# Tuning a nanobody against a Flavobacterium DUF2383 protein

The target is a DUF2383 domain-containing protein from Flavobacterium.

Target sequence: MNIKKSVDVLNNLIASHKDRVIAYQNAKKGFNENDLVQLFNEFEKTSNLFNEDLIFELNKINGATKENTKNHNFIDKIWGNLKMNILIKDKEEILNRLEYSEFEILKVYKNSLTNNTDFIPKKLNQILQQQQILLTNQHDKIKDLGDSMIAKSSMSF

Starting nanobody, numbered sequentially rather than by an antibody scheme: QVQLQESGGGSVQAGGSLTLSCAASGYTFSIIVMGWFRQAPGKENEGVAAILARDGRTTYADSVKGRFTISRDNAKDTVYLRMNSLKPEDTAIYYCASVVRFRREPTLSRYWGQGTQVTVSS

The two are predicted to dock like this:
Amino acid sequence: MNIKKSVDVLNNLIASHKDRVIAYQNAKKGFNENDLVQLFNEFEKTSNLFNEDLIFELNKINGATKENTKNHNFIDKIWGNLKMNILIKDKEEILNRLEYSEFEILKVYKNSLTNNTDFIPKKLNQILQQQQILLTNQHDKIKDLGDSMIAKSSMSF
Amino acid sequence: QVQLQESGGGSVQAGGSLTLSCAASGYTFSIIVMGWFRQAPGKENEGVAAILARDGRTTYADSVKGRFTISRDNAKDTVYLRMNSLKPEDTAIYYCASVVRFRREPTLSRYWGQGTQVTVSS
Repeated sequence: MNIKKSVDVLNNLIASHKDRVIAYQNAKKGFNENDLVQLFNEFEKTSNLFNEDLIFELNKINGATKENTKNHNFIDKIWGNLKMNILIKDKEEILNRLEYSEFEILKVYKNSLTNNTDFIPKKLNQILQQQQILLTNQHDKIKDLGDSMIAKSSMSF
Repeated sequence: QVQLQESGGGSVQAGGSLTLSCAASGYTFSIIVMGWFRQAPGKENEGVAAILARDGRTTYADSVKGRFTISRDNAKDTVYLRMNSLKPEDTAIYYCASVVRFRREPTLSRYWGQGTQVTVSS
């Protein structure tokens, strides 16, 4: 195990999930559909539960959380309007930004699993693989919602 | 940037057939939906047909149902409009349109082609 790389992987993912929570908290302000608001609440809860697991693993290796330094400039750029509570009235645009951010978080998991397989503990690798499976499902749900809404608006003559 | 290039327009007698094509090209993008609009002289733009890239679902204007078929080439970013049983009222400039997503920026973009003329004579 490389402790430094394991700490970096864990802190990167923990910060990503903190940003994800804020993004879904803000995104649901643009929706009054009960089923969509409940879906966004589910995704928010997913990130909080995943962070509990990640923080537990970070503590097992005596790693410190970098709460005041976890700024993913690329992810902040994507989530910025949603995190800053800037009013986006177009539901298609909200769903597209959520899809884009879900895609980018999945890239972080892919890079962590591909580039660090030999450097992180086997248990952490298993946790990340399980989290990646569920996040892929949640990404596909957001993408389908967004594409379907665009289709309705673009295919109504 | 994405460019949409139409082709296949021309003149045909009533009852004839034409196939239009539209090719999308540019930097890395993914298509959400492609479709066709038309504008006859002195009239507003009218939607004709559209196809959803994800699952191939289609929609048609009532005026063309049963006569026109939209399809997509799975291997290329190209759509086709097969127009059968053409009528003089189908005479118009036909425009390809698309909604696309870029992975560089988290915004949707909409593009139009330059148009291709279809003329149906009596």

All structures and binding outcomes here are computed predictions, not measurements.

## Around the target's C-terminal helix and tail

The first variant is A50D in CDR2, where the alanine rests against target M155 and F157. It scores below the starting design, which remains the template, the best design so far. No reliable pose emerges, but a carboxylate is probably costly to bury against these nonpolar side chains.

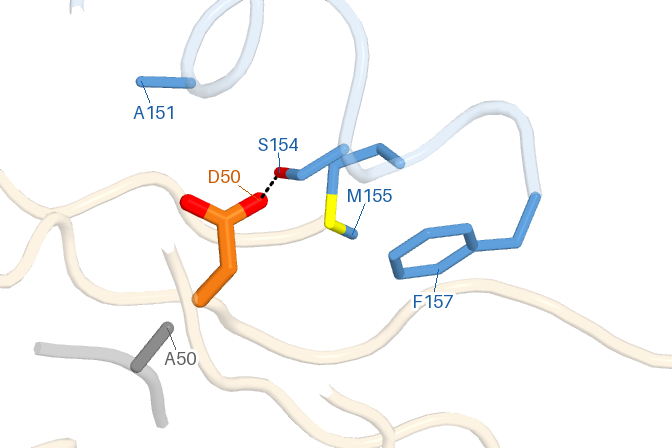
A50D beside target A151, S154, M155 and F157, with the old side chain in gray, the new one in orange and target residues in blue. Throughout, dashed lines are the polar contacts of just the one model drawn; only those that persist from model to model count as bonds in the text.

L108I changes a CDR3 leucine that touches target E92, N96 and I150. The mutation is predicted to be beneficial and joins the template. Isoleucine keeps target N96 and I150 but leaves E92, so its branching may fit better while keeping nonpolar atoms away from an acid.

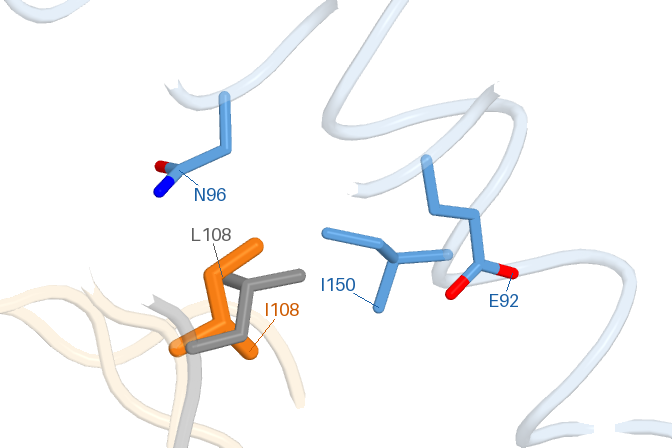
L108I with target E92, N96 and I150.

A50W returns to the alanine against target M155 and F157. This is a predicted gain, and it is kept. Tryptophan contacts both, along with target S154, whose backbone it hydrogen-bonds; binder R57 also gains a hydrogen bond to target S148. A large aromatic ring likely covers this greasy tail as neither alanine nor aspartate can.

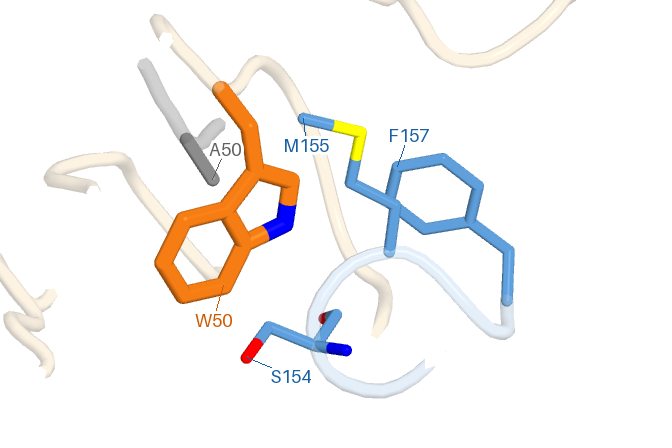
A50W with target S154, M155 and F157.

In CDR1, V33S replaces a valine lying against target A151. The variant scores far below the template and is dropped. Its binding geometry is uncertain, though a small polar side chain plausibly leaves a hydrophobic spot unfilled.

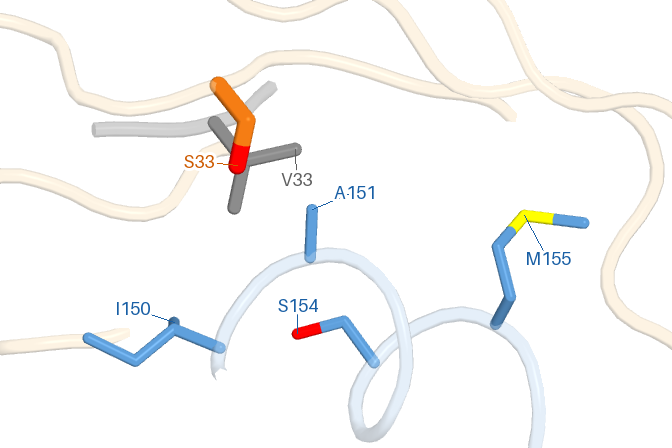
V33S with target I150, A151, S154 and M155.

R101I removes a CDR3 arginine that hydrogen-bonds to target N96 and forms salt bridges with E99 and D147, close to the target's positive K143. The predicted loss is large, so arginine stays. There is no dependable pose to inspect, but isoleucine cannot pair with either acid, which probably matters more than relieving repulsion from the lysine.

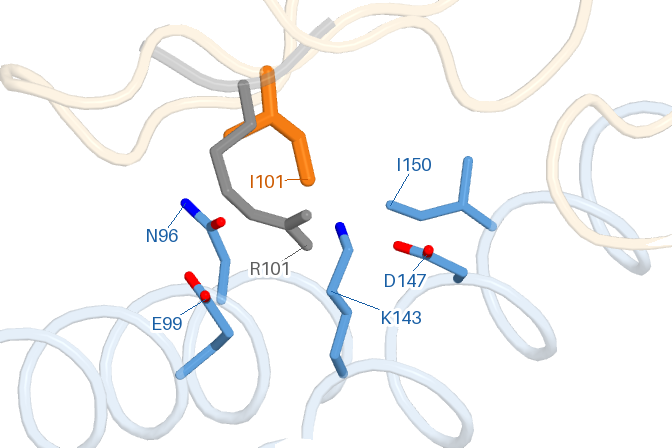
R101I with target N96, E99, K143, D147 and I150.

T59N alters a CDR2 threonine in contact with target M155. It is expected to help and is carried forward. Asparagine only grazes target F157, but binder V33 and F37 now reach target M155, and binder W50 trades packing against target S154 for A151. Binder R110 loses its salt bridge to target E92. The benefit may come indirectly, from the tail settling differently.

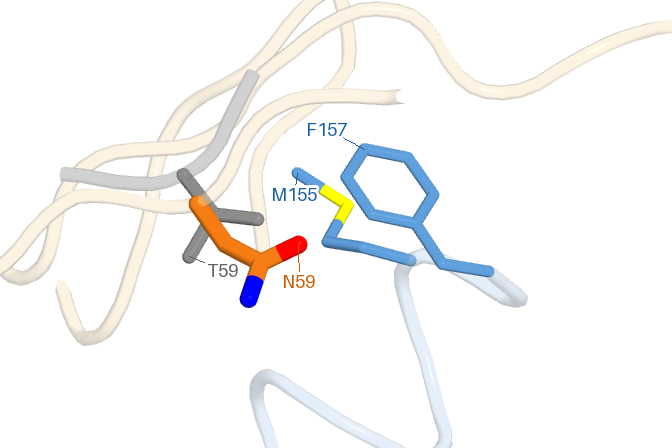
T59N with target M155 and F157.

## CDR3 and CDR1 against the helices

R103Y replaces a CDR3 arginine that pairs with target E99 and leans on target F103. It is predicted to be deleterious, and the template is unchanged. Tyrosine retains only the contact with target F103. Losing the salt bridge is the likely cost, even though binder R110 regains its own with target E92.

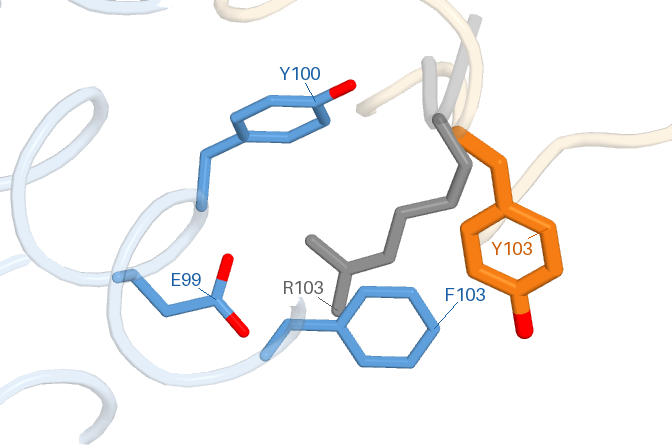
R103Y with target E99, Y100 and F103.

I32L swaps isomers at a CDR1 position nestled against target D147 and I150. It is expected to hurt badly and is discarded. Leucine touches the same residues, so the contacts do not explain the drop; side-chain shape may matter here.

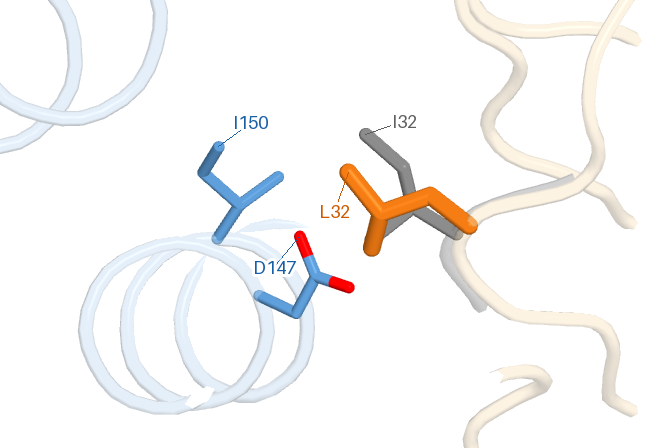
I32L with target D147 and I150.

The next variant is R103Y+P106Y. In the template, the arginine contacts target E99 and F103, while the proline, also in CDR3, meets target K77, I78, R97 and Y100. The pair scores above the template, and both mutations are adopted.

Binder Y103 now hydrogen-bonds to target E99 and lies against E99, Y100 and F103. Binder Y106 touches target K77, I78, Y100 and E104, hydrogen-bonding to the last. Target Y100 also gains a contact with binder R101 and a hydrogen bond to the backbone of binder T107, although R101 loses its salt bridge to target E99. Since R103Y alone is a predicted loss, replacing proline may let the loop seat that tyrosine differently. P106Y is not tested alone, so the credit belongs to the pair.

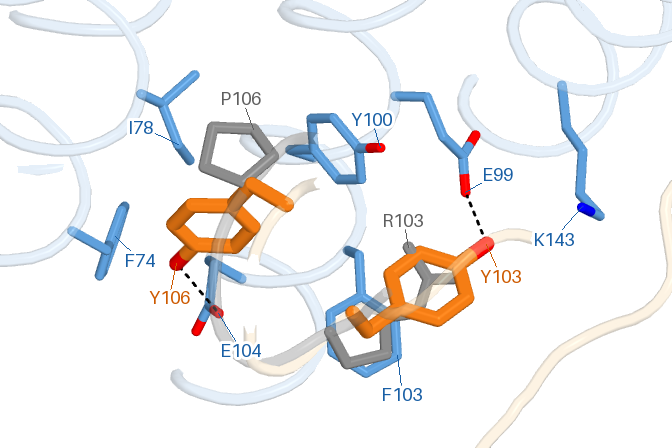
R103Y+P106Y with target F74, I78, E99, Y100, F103, E104 and K143.

S30G trims a CDR1 serine that only brushes target K143. The result is a predicted gain, and glycine enters the template. It makes no stable target contact, but neighboring binder F29 now meets target F103, while binder Y106 loses its packing against target E104. Glycine's backbone freedom may help position the neighboring ring.

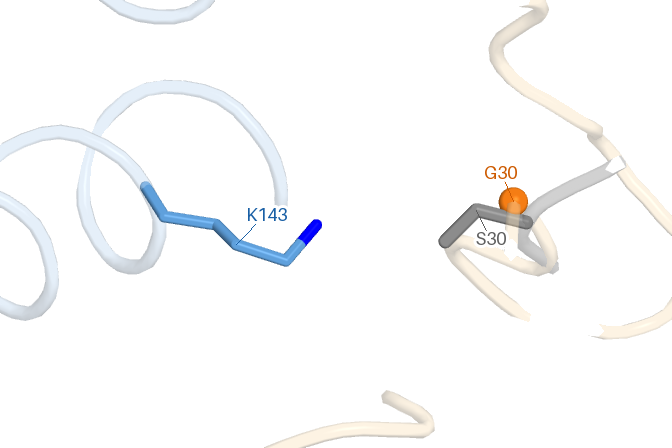
S30G with target K143.

M34L changes a CDR1 methionine in marginal contact with target M155. It is predicted to be neutral, and methionine stays. Leucine is just as peripheral, which may explain the tolerance, although binder A97 loses contact with target M155.

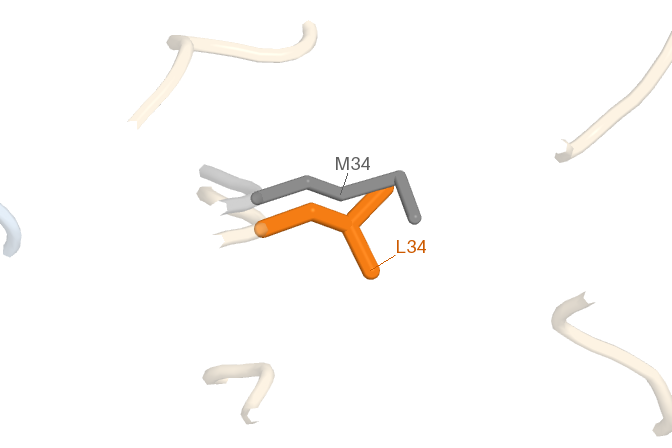
M34L, with no target residue near enough to draw.

Y103F removes the hydroxyl from the binder tyrosine that hydrogen-bonds to target E99 and touches target Y100 and F103. The variant scores far below the template and is set aside. The ring still meets target E99 and Y100, but the hydrogen bond is gone, and both this ring and binder F29 lose target F103. Farther away, binder L52 leaves target D147, and target F157 exchanges binder W50 for F37 and N45. The hydroxyl probably anchors an arrangement that other contacts depend on.

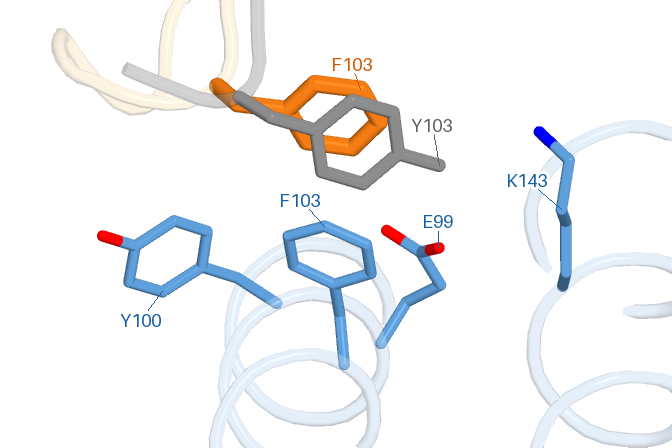
Y103F with target E99, Y100, F103 and K143.

## The CDR2 arginines and CDR3 tyrosines

R57M replaces a CDR2 arginine that now only skims target D144 and S148. It scores about level with the template and is not taken up. Methionine makes just a faint contact with target S148, suggesting that this position contributes little.

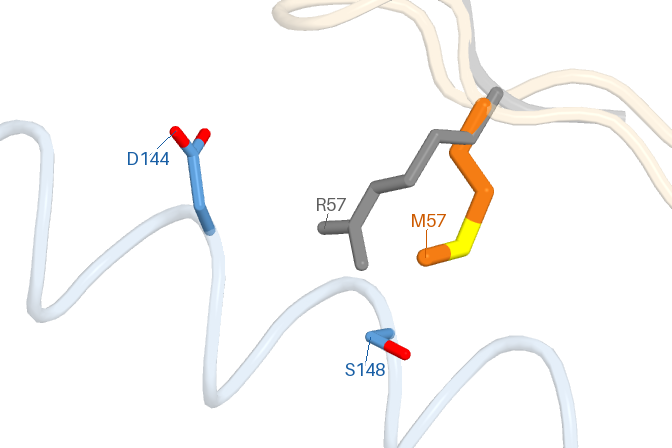
R57M with target D144 and S148.

Y103N puts a short amide in place of the tyrosine contacting target E99, Y100 and F103. It is predicted to be strongly deleterious, so tyrosine remains. Asparagine hardly reaches target Y100. Binder F29, V99 and R101 lose packing against target F103, I150 and E99, respectively, though binder Y106 picks up target R97. Taken with Y103F, this suggests that the present loop needs both the ring and its hydroxyl.

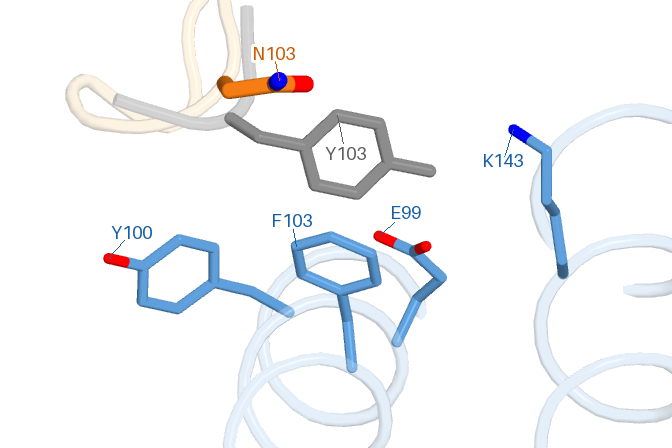
Y103N with target E99, Y100, F103 and K143.

R54Y exchanges a CDR2 arginine that forms salt bridges with target D140 and D144 and lies along K143. No real change is predicted, and the template keeps arginine. Tyrosine touches the same residues and hydrogen-bonds to the backbone of target D140. Binder R57 takes over the salt bridge to target D144 and hydrogen-bonds to S148, which probably helps compensate.

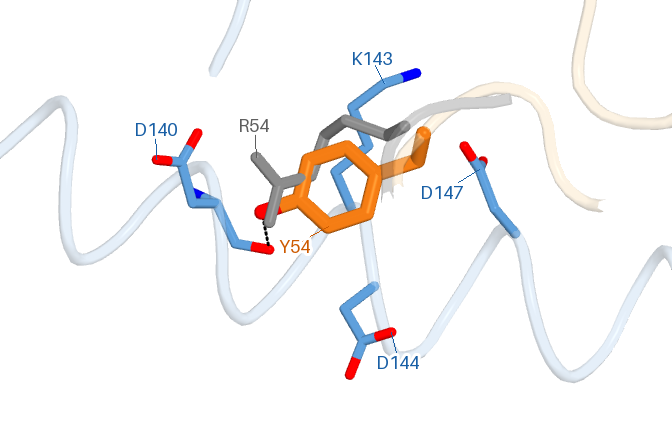
R54Y with target D140, K143, D144 and D147.

Y106K replaces the tyrosine that sits against target K77, I78 and Y100 and hydrogen-bonds to E104. The mutation is predicted to be neutral and is left out. Lysine keeps only target Y100. Binder T107 loses its backbone hydrogen bond, binder V99 and R110 lose some packing, and binder D55 gains contact with target D144. These contacts do not explain the tolerance, but perhaps the absence of proline matters more than the tyrosine itself.

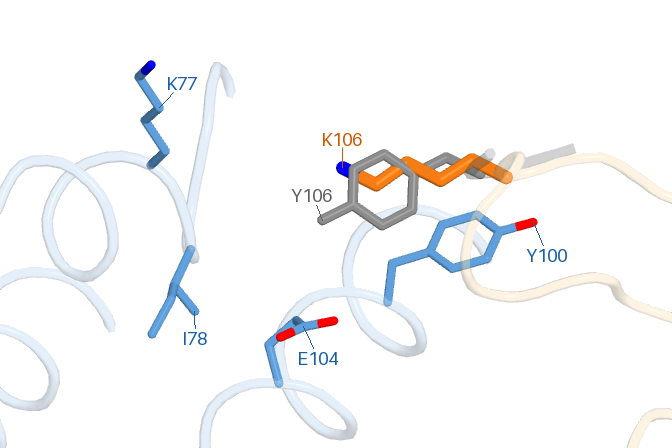
Y106K with target K77, I78, Y100 and E104.

## The interface as a whole

The best design carries S30G+A50W+T59N+R103Y+P106Y+L108I. It scores far above the starting nanobody, and its interface is predicted with confidence.

Final sequence: QVQLQESGGGSVQAGGSLTLSCAASGYTFGIIVMGWFRQAPGKENEGVAWILARDGRTNYADSVKGRFTISRDNAKDTVYLRMNSLKPEDTAIYYCASVVRFYREYTISRYWGQGTQVTVSS

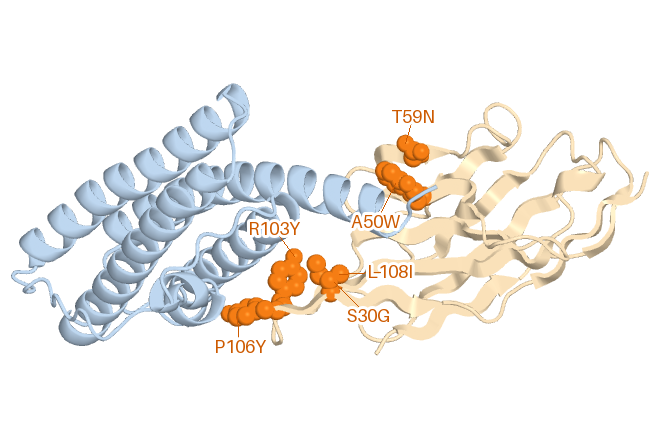
The final complex, with the target in pale blue, the binder in pale orange and side chains that differ from the start as orange spheres.

The predictions favor a nonpolar surface around target A151, M155 and F157, supplied chiefly by binder W50 and V33, with N59 at its edge. Against target I150, they prefer isoleucine to leucine at both binder positions 32 and 108.

On the helices, they favor binder R101 reaching target N96 and D147, and binder Y103 offering a ring to target Y100 and F103 and a hydroxyl to E99. That tyrosine is expected to help only when binder P106 is also replaced, with tyrosine and lysine scoring alike there. Glycine is preferred at binder position 30, while positions 34, 54 and 57 tolerate the substitutions tried.

The binder changes to avoid, by these predictions, are an acid at 50, a small polar residue at 33, a nonpolar replacement for R101, and stripping either the ring or the hydroxyl from Y103.